# Variants of a nanobody against phosphoribosylglycinamide formyltransferase

Target, phosphoribosylglycinamide formyltransferase: MNIVVLISGNGSNLQAIIDACKTNKIKGTVRAVFSNKADAFGLERARQAGIATHTLIASAFDSREAYDRELIHEIDMYAPDVVVLAGFMRILSPAFVSHYAGRLLNIHPSLLPKYPGLHTHRQALENGDEEHGTSVHFVTDELDGGPVILQAKVPVFAGDSEDDITARVQTQEHAIYPLVISWFADGRLKMHENAAWLDGQRLPPQGYAADE

Starting nanobody, numbered sequentially along the chain: EVQLVESGGRLVRTGGSLRLSCAASGYTDDDFVMGWFRQAPGKEREVVAAILWIVGSTWYADSVKGRFTISRDNAKNTVYLQMNSLKPEDTAVYYCARQRRAGRNWGRVEQYDYWGQGTQVTVSS

Predicted starting complex, target first:
Amino acid sequence: MNIVVLISGNGSNLQAIIDACKTNKIKGTVRAVFSNKADAFGLERARQAGIATHTLIASAFDSREAYDRELIHEIDMYAPDVVVLAGFMRILSPAFVSHYAGRLLNIHPSLLPKYPGLHTHRQALENGDEEHGTSVHFVTDELDGGPVILQAKVPVFAGDSEDDITARVQTQEHAIYPLVISWFADGRLKMHENAAWLDGQRLPPQGYAADE
Amino acid sequence: EVQLVESGGRLVRTGGSLRLSCAASGYTDDDFVMGWFRQAPGKEREVVAAILWIVGSTWYADSVKGRFTISRDNAKNTVYLQMNSLKPEDTAVYYCARQRRAGRNWGRVEQYDYWGQGTQVTVSS
């Protein structure tokens, strides 16, 4: 099972995935890490683990389409079985998404469909939510709108800062993202008819074991 | 081999409370679901509650929502079922069960691979 990971920043989820591969919790190998930011610390995490790194900077390309074509070309040199977005902050073109349809995963720091897009921790705090969380989903053309596979909830307490929420959510992300990738690596998880299927059963809209 | 041992079942009065325990042994992963099931005389075994071990997500049958709480203690490899506001309808043998791997339907008996011997709960009027 060949895994390629895309990042833009710290790469704490990337590190959790690397660690899960080392312990064989994920029956797969991270073959390469790609970033749109040369200074992303996640690139250093990859280098320290002996994983190939690549940086593609948007300003070197005439268009998003040209960028995405080169990105696809370079990713495909590693023959990925799955492409994993782990804090990759660039919006992907329909051509990119179509090319990896059914094998493109993302983690989003909200209980989707709530708070698609940016600043989810701030929105949860500003709206007075008593719970927040994170969602692993298949990527489709819809922003943060592909089939949800698994969510994890965290409490939100009075007086919490954004940093408090971030740390609490990240702890849950480090648990559920490797788990979902392991389901994919074991051939248990598939996207079909714009829905997530686990062990041949269609998952509910909010993913595995959502309230029925 | 995974082994599950339930304890804590006894006679309680209607409206009372009871806590069941299930000690688990014989495994080293954390990618599993634990469940509580029950079987009343003359009835089929039915799900009561389940928990996804790695993150602690919980699910409940409609008949017990708001009255029963499933929880876990990672250090002791133990699952608990706190039962409050008990009714005579809750009288059953309660079983602890585990799926071999997480991600299967939590509410279906046939989706569980390991079972304990059961503990009797009797709720008197």

All structures and outcomes here were computed, with each variant judged by a predicted interface score and not by experiment.

1. D30E/R101Q/G103S was inferior by the score to the starting design, which remained the incumbent. Originally, D30 in CDR1 formed a salt bridge with target K25, while in CDR3, R101 lay against target R188 and the G103 backbone hydrogen-bonded to target Y208. The variant could not be placed reliably, and no single mutation could be blamed.

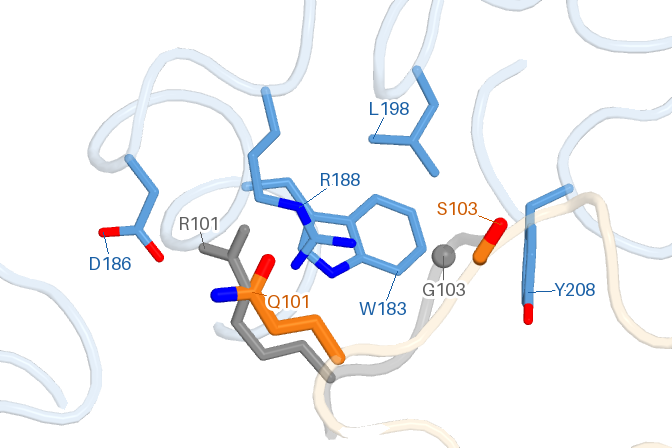
G103S and R101Q overlaid on the incumbent's pose near target R188 and Y208, with old side chains gray, new ones orange and target residues blue. Dashes in these pictures mark polar contacts in a single prediction; the text follows the consensus of the predictions, so the two can differ.

2. F32P/V55I/R101Y also scored as inferior. Binder F32 had made no stable target contact, whereas V55 in CDR2 had rested on the target's helical I176. Proline may have distorted CDR1, but with an uncertain pose and simultaneous changes at 55 and 101, the cause stayed open.

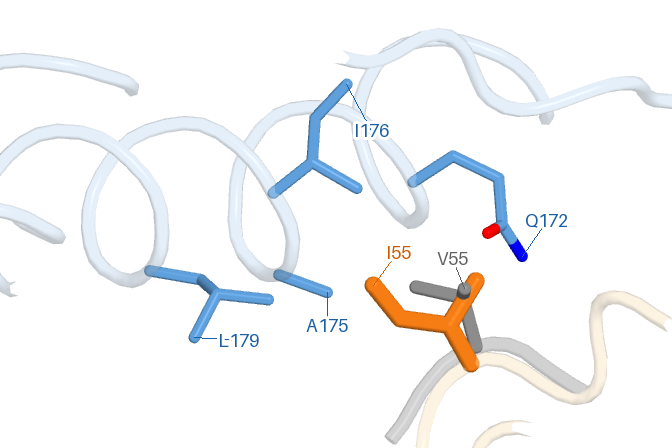
V55I overlaid on the incumbent's pose near target A175, I176 and L179.

3. R104L was superior by the score and became the incumbent. This CDR3 arginine had hydrogen-bonded through its backbone to target Y208. Leucine instead nestled against target L198, Q201, L203 and Y208, suggesting a benefit from covering that largely nonpolar patch.

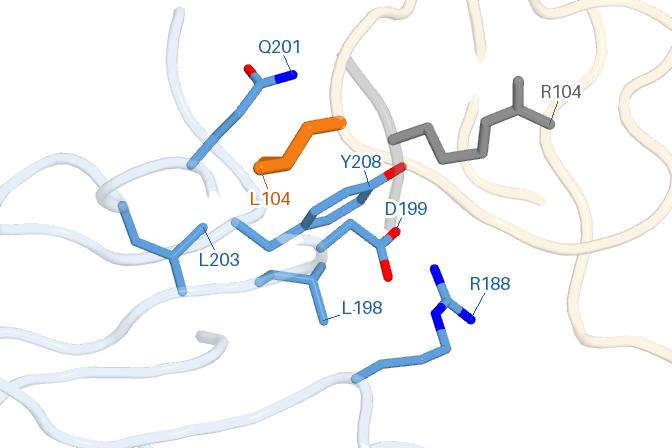
R104L beside target L198, Q201, L203 and Y208.

4. R101E proved far inferior by the score. Binder R101 had sat against target R188 despite their like charges, so glutamate might have seemed the natural partner. Yet no dependable pose emerged, implying that arginine contributed something that simple charge pairing overlooked.

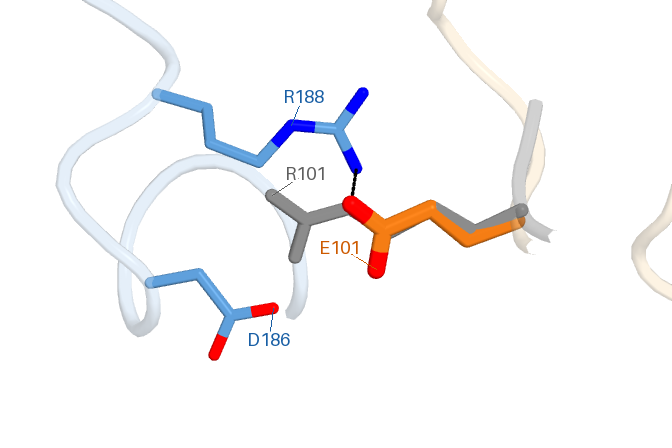
R101E beside target D186 and R188.

5. D31E/W59E/R101Y was far inferior to the incumbent. Binder D31 had touched target L179, and W59 in CDR2 had leaned on target D211. Glutamate at 59 could have been repelled by that aspartate, although the variant's placement was too uncertain to show this.

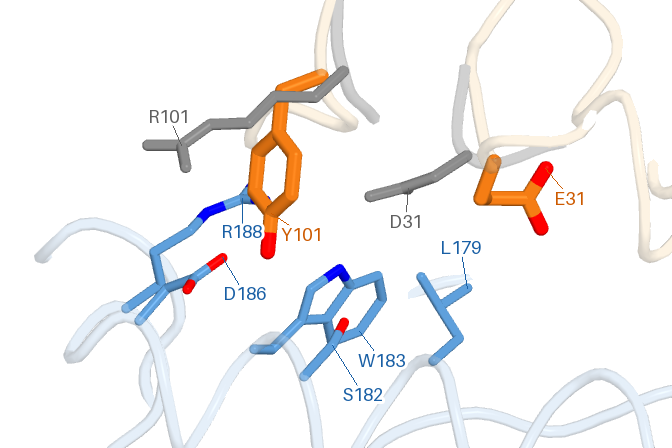
D31E and R101Y overlaid on the incumbent's pose near target L179, W183 and R188.

6. For L52S/V55Y/N105V, the score was far inferior. Binder L52 had met target Y208, V55 now lay on target A152, and N105 grazed target Q201. Serine may have removed useful nonpolar surface and tyrosine may have crowded its site, but there was no reliable pose to check.

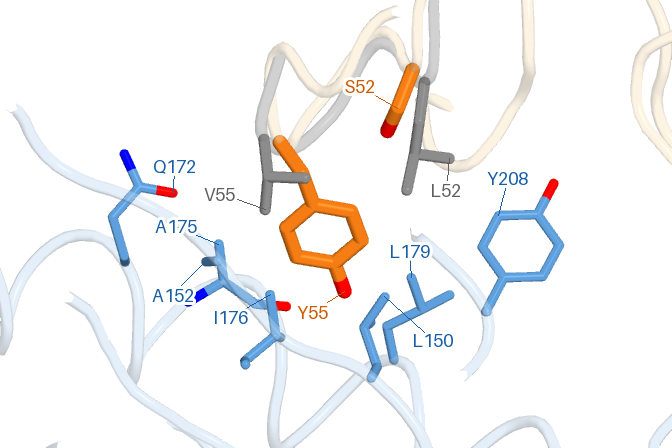
V55Y and L52S overlaid on the incumbent's pose near target L150, A152 and Y208.

7. L52F/V55I/L104R was far superior by the score and was carried forward. The larger F52 kept target Y208 and also reached L150, while I55 stayed on target A152. The restored R104 gave up target L198 and L203, but formed a salt bridge with D211 and a hydrogen bond to the R202 backbone. Binder W59 gained contact with target A210, and binder W106 with A209 and A210. Only L52F/V55I now differed from the start, so fuller CDR2 packing probably drove the gain, though neither mutation was tested alone.

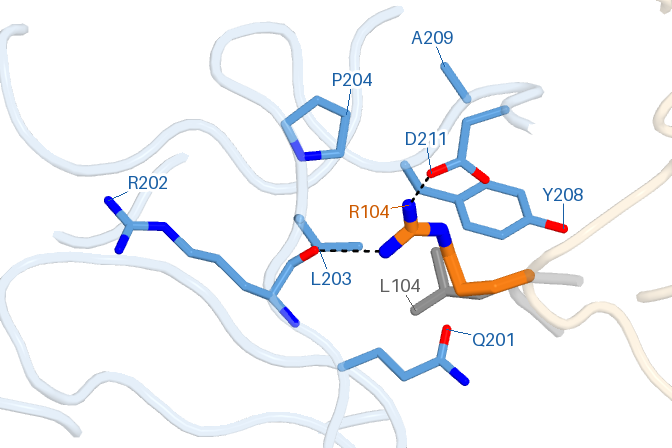
L104R beside target Q201, R202, Y208 and D211.

8. W106F was inferior by the score. This CDR3 tryptophan had hydrogen-bonded to target Y208 and covered Y208, A209 and A210. Phenylalanine, smaller and lacking the indole NH, lost the bond and A210. Binder W59 also left target A210, and binder R104 lost its polar links to target R202 and D211.

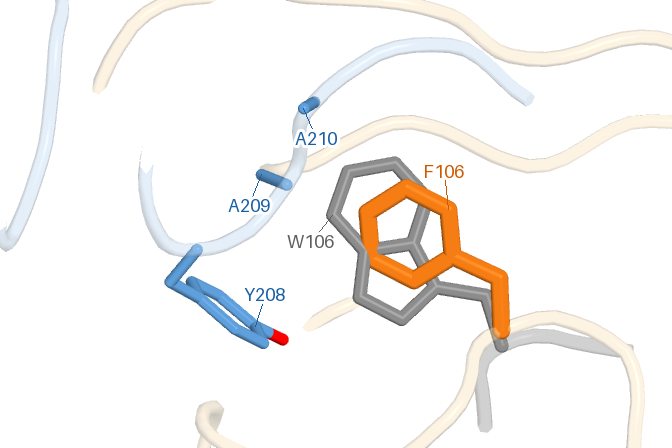
W106F beside target Y208, A209 and A210.

9. With W106L, the score was far inferior, and the model no longer placed the nanobody with confidence. The order of tryptophan, then phenylalanine, then leucine suggested that the target loop around Y208 favored a broad aromatic face, ideally with a hydrogen-bond donor.

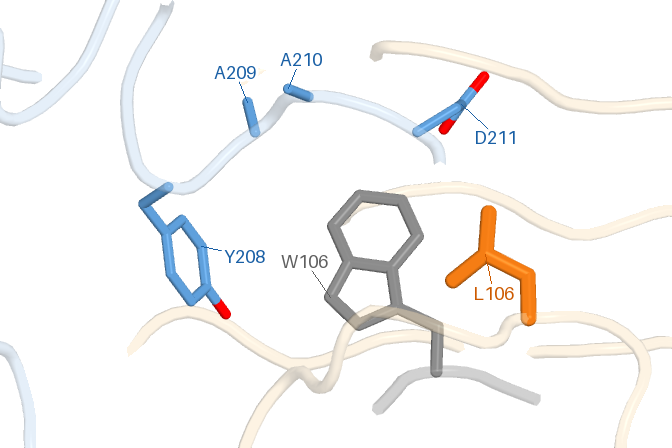
W106L beside target Y208, A209, A210 and D211.

10. V33I scored as inferior to the incumbent. Both side chains merely brushed target Y208 from CDR1. Elsewhere, binder N105 gained contact with target E212 and binder R104 lost target Q201, shifts that did not clearly explain the decline.

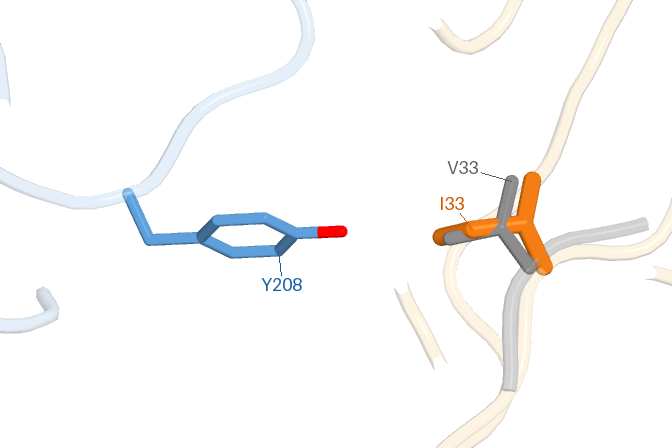
V33I beside target Y208.

11. R100K/R104K/N105R was superior by the score and replaced the incumbent. Neither residue at binder position 100 engaged the target steadily. K104 exchanged arginine's contacts for a backbone hydrogen bond to target Y208. R105 took over the salt bridge to target D211 and packed against it, where asparagine had only skimmed Q201 and D211. Position 105 may have presented the charge better, but the mutations were not separated.

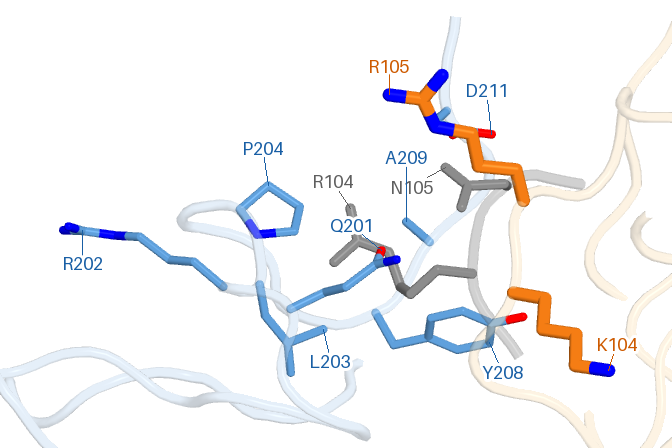
R104K and N105R beside target Q201, Y208 and D211.

12. G103P was far inferior by the score. Proline made contact with target W183, L198 and Y208, but glycine's backbone hydrogen bond to Y208 disappeared, as did the bond from binder D31 to target W183. Proline has no amide hydrogen and restricts the backbone, costs that apparently outweighed the added packing.

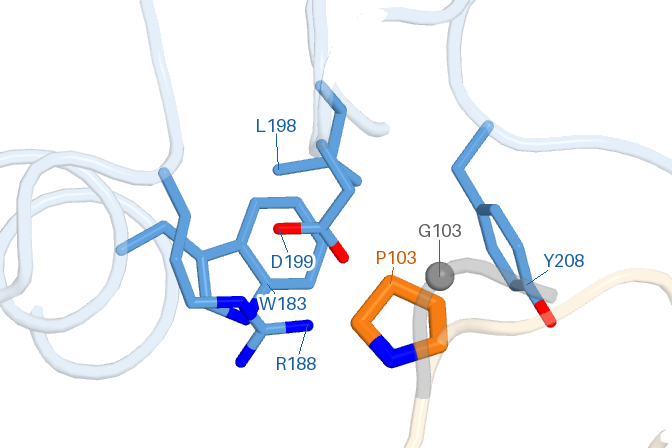
G103P beside target W183, L198 and Y208.

13. D31E/I55M/Q99W gave a far inferior score. In the incumbent, binder D31 touched target L179, hydrogen-bonded to W183 and formed a salt bridge with R188. Binder I55 rested on target A152, and Q99 scarcely reached target Y208. Every replacement was longer or bulkier and may have fitted poorly, but the pose was unresolved.

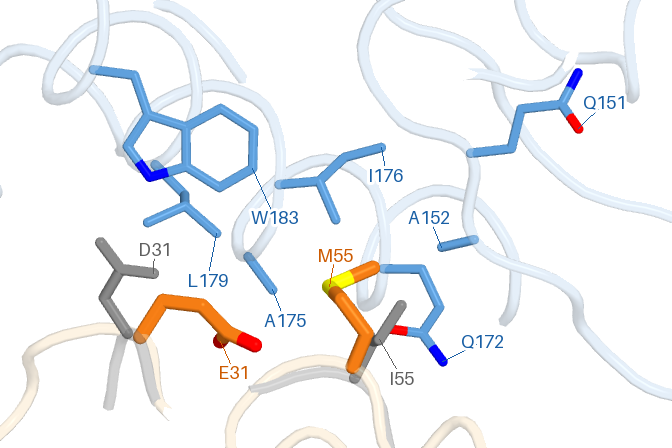
I55M and D31E overlaid on the incumbent's pose near target A152, L179 and W183.

14. Q99N/G103P/W106L was likewise far inferior, with no trustworthy pose. Binder G103 and W106 had both hydrogen-bonded to target Y208, and each of their replacements had been very costly alone. The variant therefore said little about Q99N.

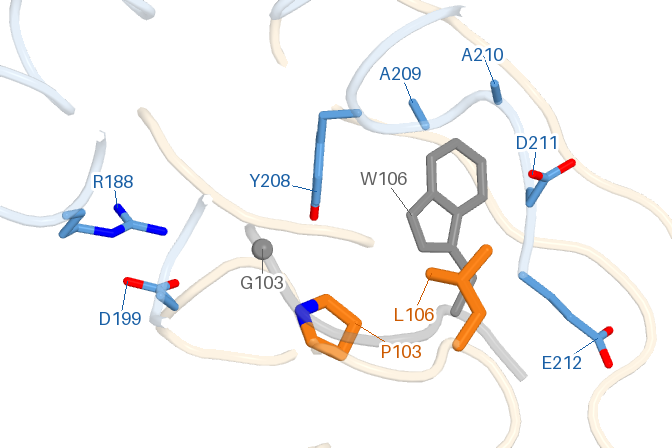
W106L and G103P beside target Y208, A209 and A210.

15. R101Y, this time alone, was far inferior by the score. Tyrosine still lay against target R188 and removed the like-charge pairing. However, binder D31 lost its bonds to target W183 and R188, and binder W106 lost target A210. Arginine may thus have supported contacts beyond its own.

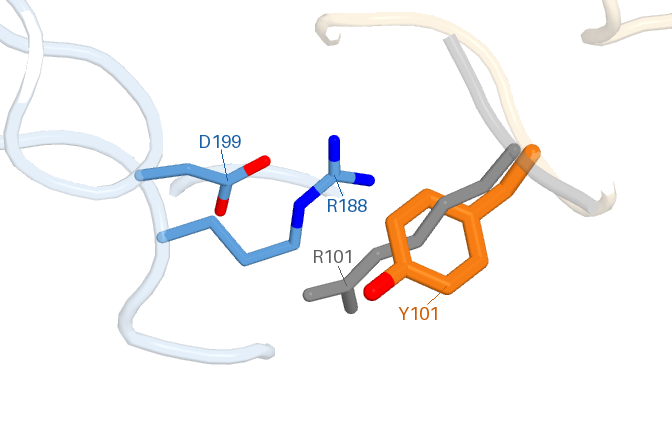
R101Y beside target R188 and D199.

16. R101N scored as inferior, leaving the incumbent in place. The shorter asparagine hardly reached target R188, and binder D31 again lost its hydrogen bond to target W183. Binder W59 shifted from target A210 to A209, W106 switched its hydrogen bond from target Y208 to E212, and R105 gained target Q201. These new contacts apparently did not compensate.

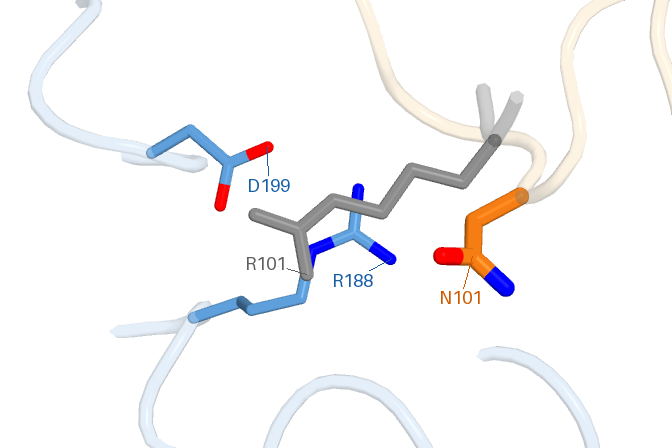
R101N beside target R188 and D199.

The best design was variant 11, which carried L52F/V55I/R100K/R104K/N105R relative to the start. It was far superior to the start by the score, and its interface was predicted with confidence.

Final nanobody: EVQLVESGGRLVRTGGSLRLSCAASGYTDDDFVMGWFRQAPGKEREVVAAIFWIIGSTWYADSVKGRFTISRDNAKNTVYLQMNSLKPEDTAVYYCARQKRAGKRWGRVEQYDYWGQGTQVTVSS

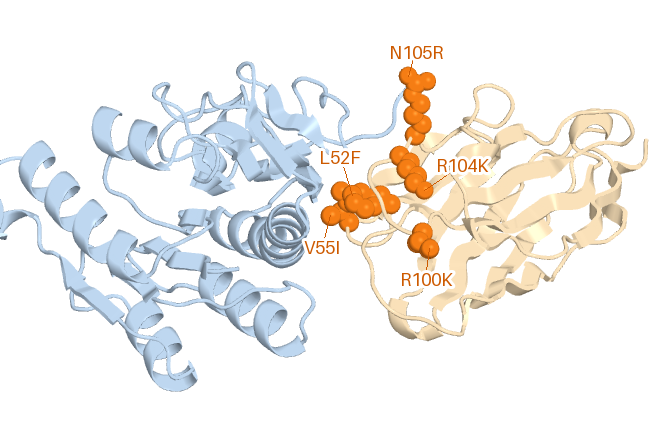
The whole final complex, with the target pale blue, the binder pale orange and side chains that differ from the start as orange spheres.

The predictions favored a binder that gripped the target loop from Y208 to D211. This involved tryptophan at binder position 106, backbone hydrogen bonds from G103 and position 104, and an arginine at 104 or 105 to meet target D211. In CDR2, the best design used nonpolar side chains: F52 on target L150 and Y208, I54 on target A175 and L179, I55 on target A152, and W59 on target A210. In CDR1, aspartates at 30 and 31 paired with target K25 and R188, although both were varied only in combinations. Arginine was preferred at 101 despite the neighboring target R188, which also bonded to the backbone of binder A102.

The predictions disfavored proline at binder position 103, phenylalanine or leucine at 106, isoleucine at 33, and every replacement tried at 101. Added packing or relief of a charge clash did not pay when it came with the loss of D31's hydrogen bond to target W183.